Researcher: Before any mutation, how does the starting minibinder sit on its target, a bacterial DUF1232 domain-containing protein? Here are the two sequences.
Target: MAAHIEVFKGWAETIRQDIDAFKAVLESAKADASSRRFAGGALSYLVSRMDLVPDWNEGIGVLDDVMVLRVCAQLTQGCDRGTLPTSVEVSLERMANEADKITAFVGGALYDRLRAYCARLVDQSVRGRTPAQLAEDATARKALYAEIDDEIKRTVPIVINDPVDAEVRLKAYLTHKLK
Starting binder: NKTELTEEELRVMFRTYLEMQEPGGFTEADLKELIRISFAPDASDANIDRMAAQFLRSYEEWLRERGLQ

Modeller: It lays two helices and the loop between them against the target. On helix 1, Thr16 packs against the target's Arg169, Glu19 forms a salt bridge with that same arginine, and Met20 packs on Ala172, Tyr173 and His176. In the loop, Phe26 covers Ala172 and His176. On helix 2, Asp30 pairs with Lys179 and Glu33 with Arg113, while Leu34, Ile37 and Phe39 supply greasy contacts, mostly around Val168 and Lys171. All of this, poses and binding calls alike, comes from structure prediction; none of it is measured.

Researcher: Round one is p.Ser38Gln, on helix 2. Ser38 only grazes the target's Val168 and Lys171. How would you characterise the binding outcome?

Modeller: Predicted unchanged, so the template stays as it is. Gln38 packs on Val168 and Lys171 and hydrogen-bonds to Lys171, and the binder's Val12 gains Val168. But the binder's Leu34 loses its own packing on Val168, so gains and losses may roughly cancel.

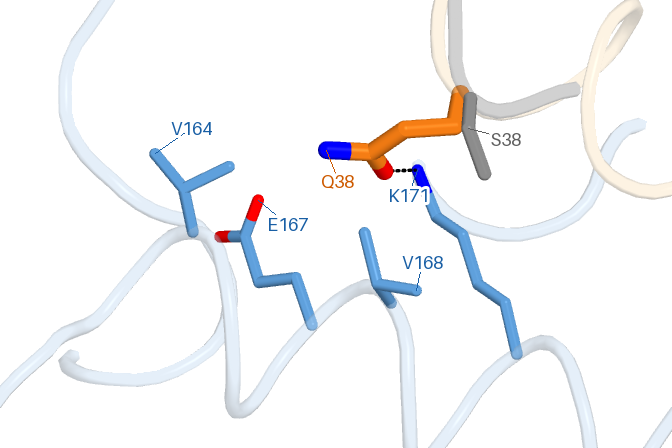
p.Ser38Gln, with the old side chain in gray, the new one in orange and the target's Val164, Glu167, Val168 and Lys171 in blue. In every panel, a dashed line is a polar contact in that particular model; the text counts only contacts that most of the models share.

Researcher: Next, p.Phe26Tyr in the loop, where Phe26 packs on the target's Ala172 and His176. Does it make this a weaker binder?

Modeller: Yes, far weaker by prediction, and the template is kept. The model finds no placement it trusts, so there are no new contacts to read. The mutation keeps the aromatic ring and adds a hydroxyl, so my inference is that this spot resists added polarity.

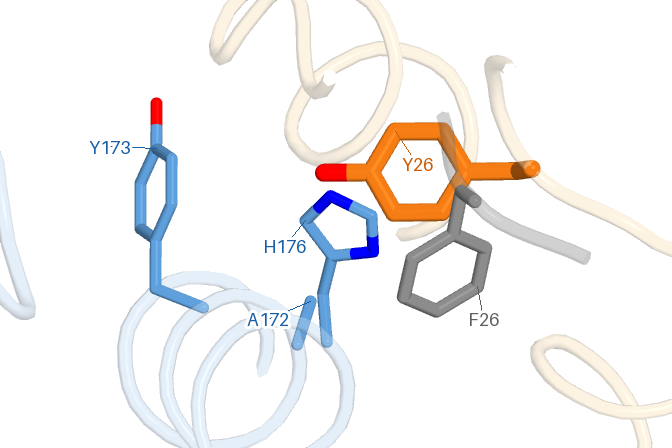
p.Phe26Tyr laid onto the earlier design's pose, near the target's Ala172, Tyr173 and His176.

Researcher: Now p.Val12Arg/p.Phe26Gln. Val12, on helix 1, lightly touches the target's Val164, Asp165 and Val168; Phe26 has the contacts we just described. What happens to affinity?

Modeller: It is expected to fall a long way, and the template holds. Again no reliable pose emerges. Both mutations swap a greasy side chain for a polar one, which probably hurts, but the pair can't tell us how the damage divides.

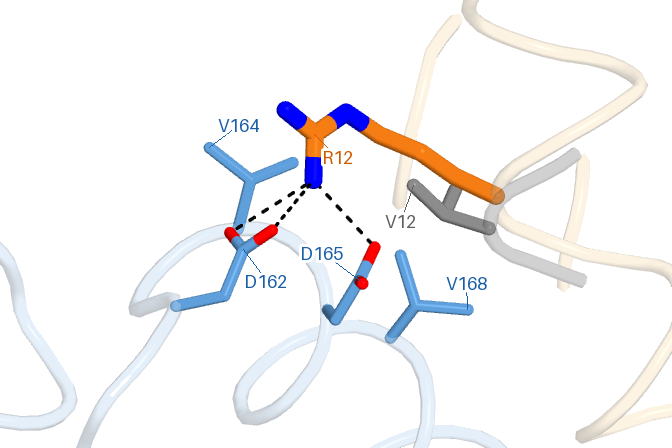
p.Val12Arg from the double mutant, with the target's Asp162, Val164, Asp165 and Val168.

Researcher: Then p.Met20His/p.Phe26Trp. Met20 packs on the target's Ala172, Tyr173 and His176, beside Phe26. How does this variant fare against the template?

Modeller: Much worse, according to the model, so the template remains. The complex has no dependable arrangement. Trp26 is larger than phenylalanine and His20 more polar than methionine; either change could upset this greasy patch, and the round doesn't separate them.

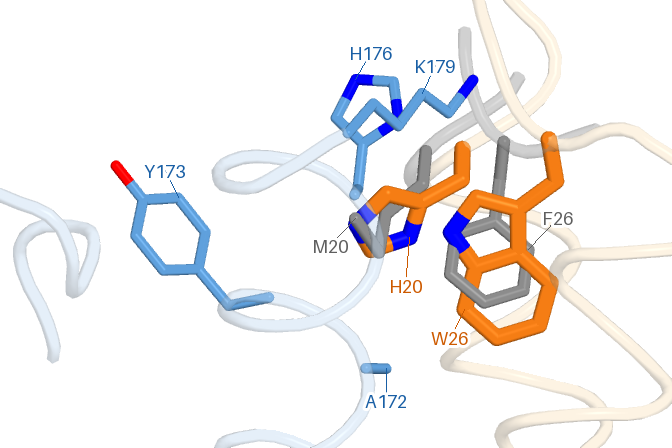
p.Met20His/p.Phe26Trp, with the target's Ala172, Tyr173, His176 and Lys179.

Researcher: On helix 2, p.Glu33Trp. Glu33 has a salt bridge with the target's Arg113 and packs on Thr175. How does the variant stack up on binding?

Modeller: Far behind the template in the predictions, so it isn't carried forward. Trp33 does pack on Ala109, Arg113 and Thr175, which is more surface than before. What it can't supply is a negative charge for Arg113, and that loss is the likely reason.

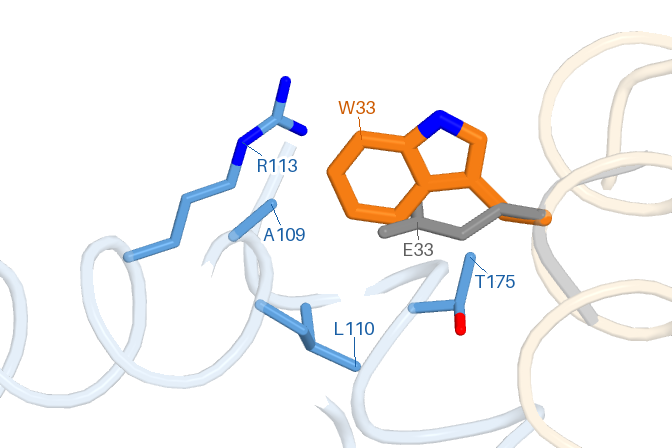
p.Glu33Trp, with the target's Ala109, Leu110, Arg113 and Thr175.

Researcher: Back on helix 1 and the loop, p.Met13Leu/p.Phe26Asp. Met13 just brushes the target's Val168, and Phe26 still sits on Ala172 and His176. How would you characterise binding?

Modeller: Severely impaired, by prediction; the template stands. The model can't settle the binder on the surface. Putting a charge where a greasy ring sat is the more drastic swap and a plausible cause, though Met13 changes too, so the blame isn't proven.

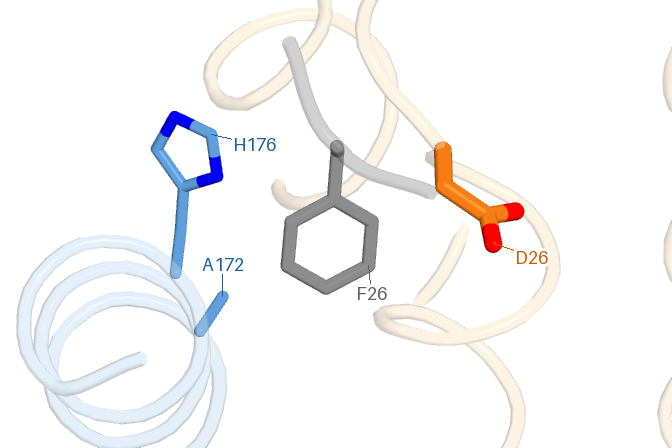
p.Phe26Asp from the double mutant, laid onto the earlier design's pose near the target's Ala172 and His176.

Researcher: Consider p.Glu33Ser/p.Ile37Met. Glu33 holds the target's Arg113 and packs on Thr175; Ile37 packs on Val106 and Lys171, with its backbone hydrogen-bonded to Lys171. Is this a weaker binder?

Modeller: Yes, weaker by prediction, though not drastically, and the template is unchanged. Met37 keeps Ile37's contacts and adds Leu110. Ser33 loses the salt bridge and keeps only a faint touch on Thr175. The missing charge fits the result, but the two mutations came together.

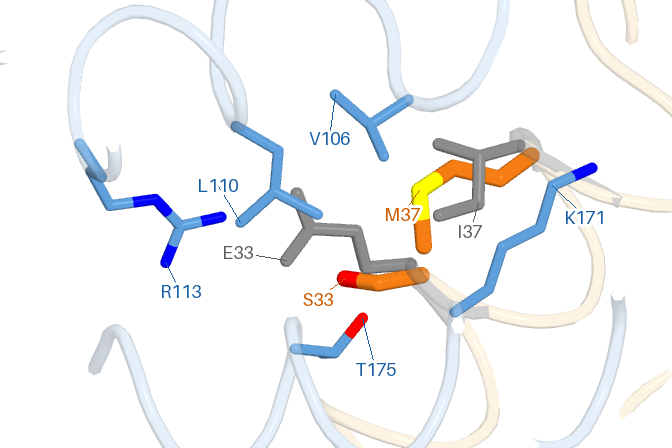
p.Glu33Ser/p.Ile37Met, with the target's Val106, Leu110, Arg113, Lys171 and Thr175.

Researcher: What happens to affinity with p.Leu34Phe? Leu34 lies mid-interface on helix 2, packed on the target's Val168, Lys171 and Ala172.

Modeller: It is predicted to drop sharply, so the template keeps Leu34. No credible pose comes back. Phenylalanine is also greasy, but bulkier, so a tight fit around Leu34 is a reasonable guess.

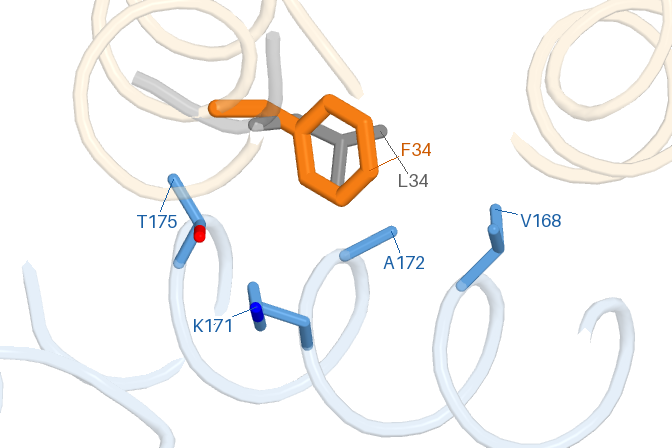
p.Leu34Phe, with the target's Val168, Lys171, Ala172 and Thr175.

Researcher: On helix 1, p.Thr16Ile. Thr16 packs on the target's Arg169 and nothing else. How does the variant fare against the template?

Modeller: Better, in the model's view, and it becomes the new template. Ile16 keeps Arg169 and adds Val168, while the binder's Val12 now packs on Val168 too. A larger, greasier side chain beside a valine is the probable benefit.

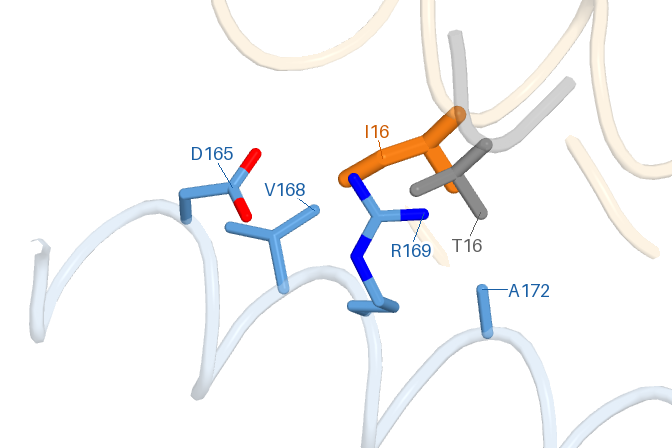
p.Thr16Ile, with the target's Asp165, Val168, Arg169 and Ala172.

Researcher: Stay there with p.Ile16Leu. Ile16 packs on the target's Val168 and Arg169. How does leucine stack up?

Modeller: Behind the template, by prediction, so isoleucine stays. Leu16 keeps both contacts and even reaches Ala172, but the binder's Val12 lets go of Val164. The two side chains are equally greasy, so shape may be what differs.

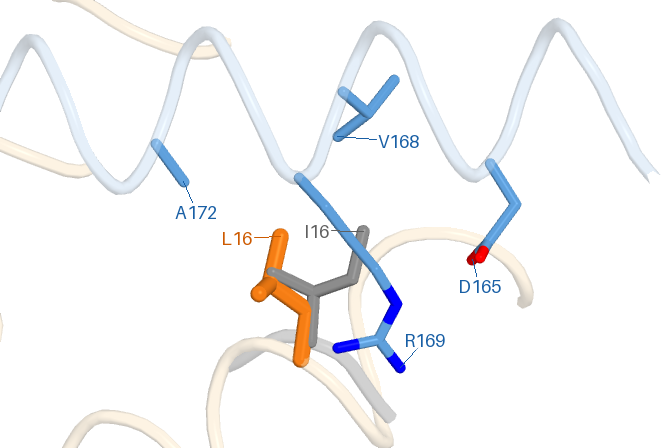
p.Ile16Leu, with the target's Asp165, Val168, Arg169 and Ala172.

Researcher: And p.Ile16Glu, at the same position with the same starting contacts? The target's Arg169 is right there. How would you characterise binding?

Modeller: Heavily impaired, the predictions say, and the template still carries Ile16. The model has no firm pose for it. A nearby arginine might seem to invite a glutamate, but a charge is a poor replacement for greasy packing on Val168, which is my likeliest explanation.

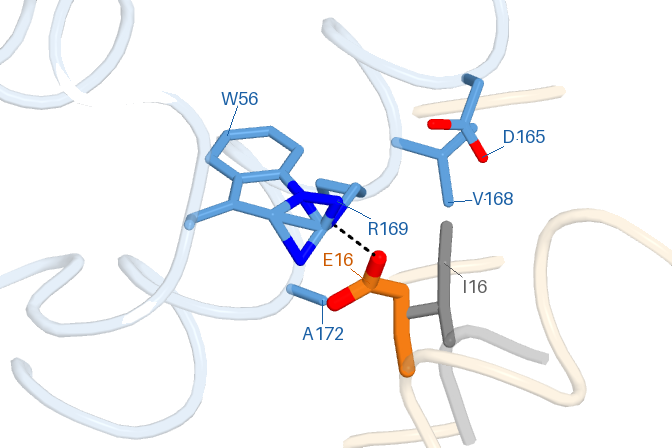
p.Ile16Glu, with the target's Trp56, Asp165, Val168, Arg169 and Ala172.

Researcher: Next, p.Phe14Tyr/p.Arg15Pro on helix 1. Neither old residue has a steady contact with the target. Does the pair weaken the binder?

Modeller: No, it is predicted to be stronger, and it becomes the template. Tyr14 and Pro15 don't touch the target steadily either. Elsewhere, the binder's Glu19 gains a hydrogen bond to Tyr173 and Gly25 a backbone one to Lys179, while Asp30 loses its hydrogen bond to His176. Any benefit must be indirect. Proline usually disturbs a helix, so this isn't a general recipe, and neither mutation can claim the credit.

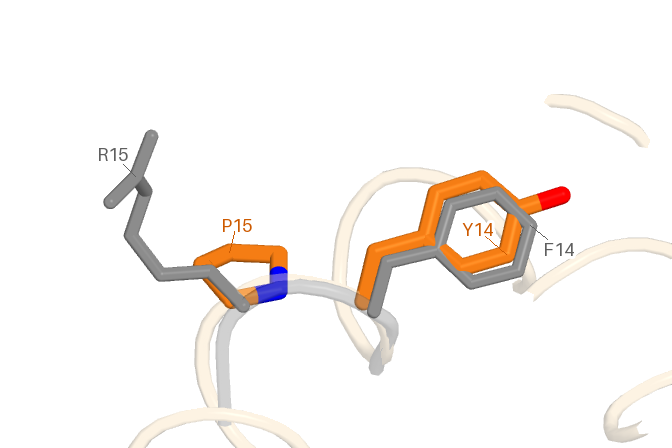
p.Phe14Tyr/p.Arg15Pro on helix 1, with no target residue close enough to be drawn.

Researcher: What happens to affinity with p.Glu8Arg, near the start of helix 1? Glu8 makes no steady target contact.

Modeller: It is expected to fall, so the template keeps Glu8. Arg8 only skims the target's Asp162 and Val164. A positive charge near an aspartate ought to be welcome, so the contacts don't explain this one.

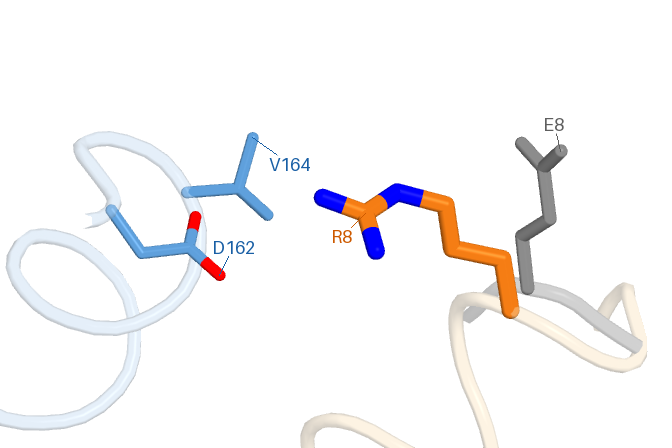
p.Glu8Arg, with the target's Asp162 and Val164.

Researcher: Now p.Glu19Ala. Glu19 has a salt bridge with the target's Arg169 and hydrogen bonds to Asn57 and Tyr173. How does the variant fare?

Modeller: Far worse than the template, as modelled, so Glu19 stays. Ala19 packs on Trp56 but has no charge or polar group to offer, and the binder's Met20 loses Tyr173. Losing the polar contacts, the salt bridge above all, probably accounts for it.

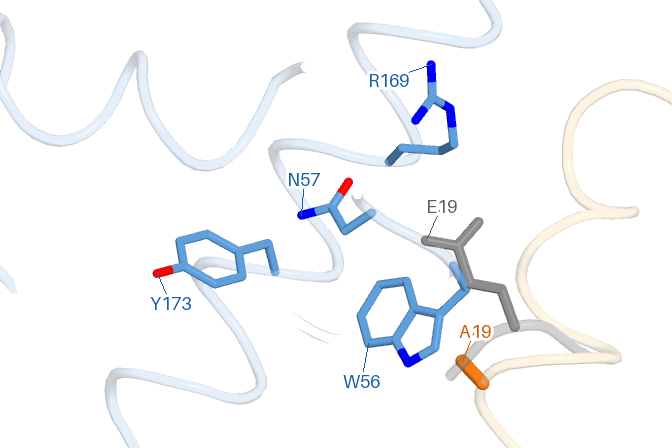
p.Glu19Ala, with the target's Trp56, Asn57, Arg169 and Tyr173.

Researcher: Return to helix 2 for p.Leu34Met, with Leu34 still on the target's Val168, Lys171 and Ala172. How does it stack up?

Modeller: Far behind the template, by prediction, and leucine is retained. Met34 packs only on Ala172. Methionine is greasy too, so greasiness alone doesn't seem to be enough here; leucine's particular shape appears to matter.

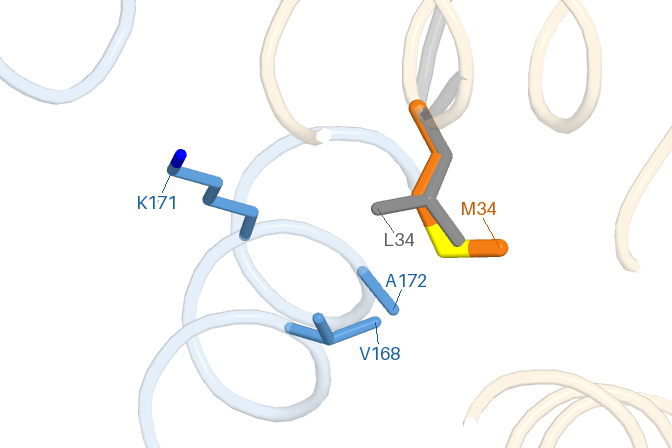
p.Leu34Met, with the target's Val168, Lys171 and Ala172.

Researcher: Try p.Glu19Asp, which keeps the charge on a shorter side chain. Glu19 contacts the target's Arg169, Asn57 and Tyr173. How would you characterise binding?

Modeller: Essentially unchanged, the model suggests, so the template stays put. Asp19 keeps the salt bridge with Arg169 but loses the hydrogen bonds to Asn57 and Tyr173. Set beside alanine, that points to the negative charge as the part that counts.

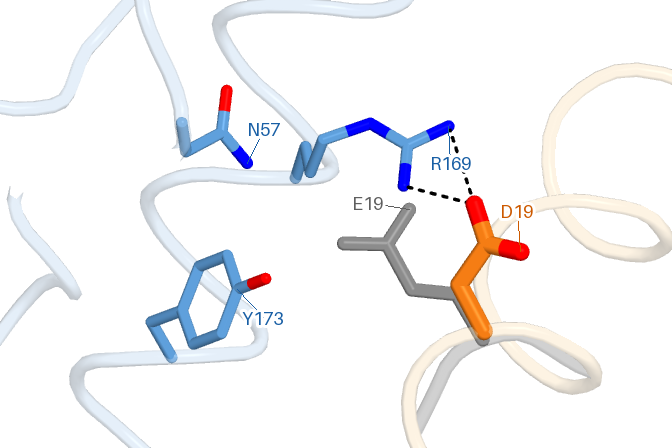
p.Glu19Asp, with the target's Asn57, Arg169 and Tyr173.

Researcher: Then p.Val12Asp on helix 1. In the current template, Val12 packs on the target's Val164 and Val168. Is the variant a weaker binder?

Modeller: Yes, much weaker by prediction, and the template is untouched. Asp12 merely grazes Val164 and Asp165. The binder's Met20 loses Ala172 and Gly25 its backbone hydrogen bond to Lys179, though Asp30 gains one to His176. A charge among valines, close to the target's own aspartate, is a likely culprit.

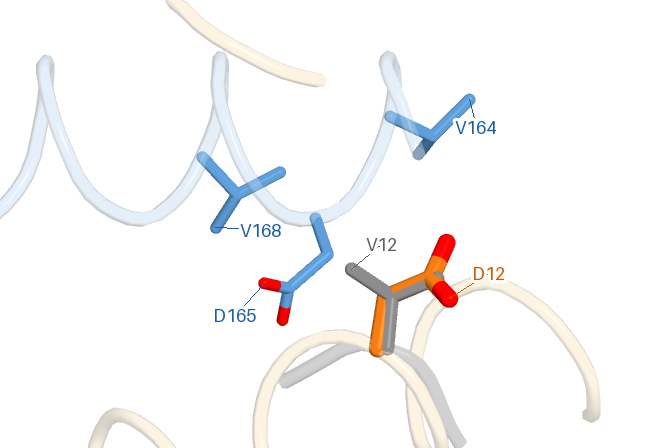
p.Val12Asp, with the target's Val164, Asp165 and Val168.

Researcher: What happens to affinity with p.Pro23Ile, at the end of helix 1? Pro23 has no steady target contact.

Modeller: It is predicted to rise, and this variant becomes the template. Ile23 now packs on the target's Tyr173, so a greasy contact where there was none is the simplest explanation.

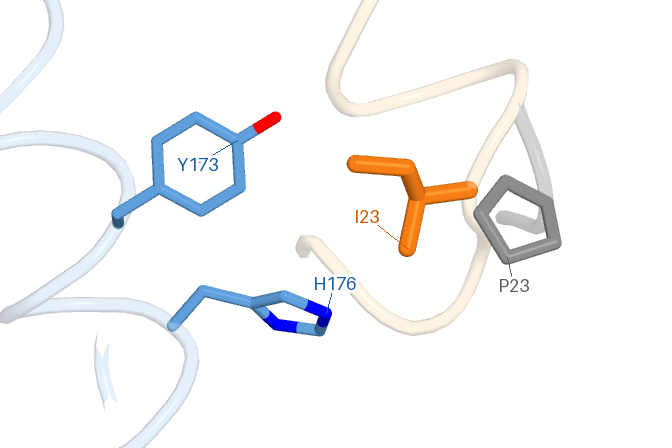
p.Pro23Ile, with the target's Tyr173 and His176.

Researcher: So which design stands as the best overall, and what does it carry?

Modeller: The one from that round, with p.Phe14Tyr/p.Arg15Pro/p.Thr16Ile/p.Pro23Ile relative to the start. It is predicted to bind far better than the starting design, with a confidently modelled interface.
Best design: NKTELTEEELRVMYPIYLEMQEIGGFTEADLKELIRISFAPDASDANIDRMAAQFLRSYEEWLRERGLQ

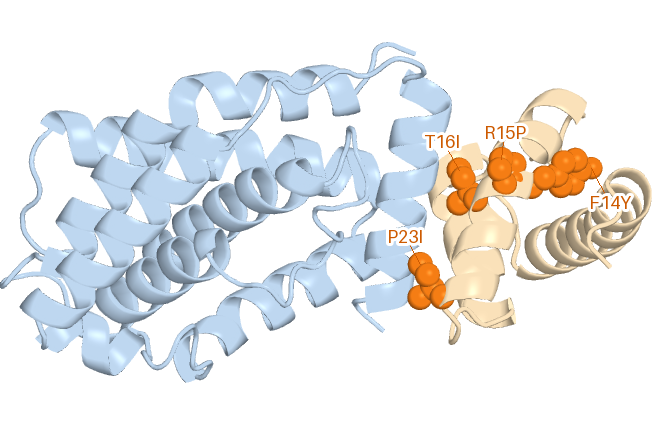
The whole complex, with the target in pale blue, the binder in pale orange and the side chains that differ from the start as orange spheres.

Researcher: What does this target want from a binder, then?

Modeller: The predictions favor a greasy core framed by negative charges. On helix 1, position 12 suits valine and position 16 isoleucine, both against the target's Val168; leucine at 16 is worse and glutamate far worse. Isoleucine at 23 gains Tyr173. On helix 2, position 34 wants leucine specifically, since phenylalanine and methionine both fail badly in the model. In the loop, keep phenylalanine at 26: tyrosine alone is costly, and the other replacements, each tested alongside a second mutation, fare no better.

For charge, position 19 needs an acid facing Arg169, and aspartate serves about as well as glutamate. Position 33 favors glutamate facing Arg113; tryptophan is far worse, while the serine result is shared with a change at 37. Asp30, beside Lys179, looks useful but is untested, as is Phe39. Met20 and Ile37 change only in company, so their own worth stays open.

What to avoid is polarity or charge in the greasy core, and extra bulk at 34. More contacts alone are no guarantee either, as Trp33 and Leu16 show. And the gain from Tyr14 and Pro15 is best treated as particular to this design.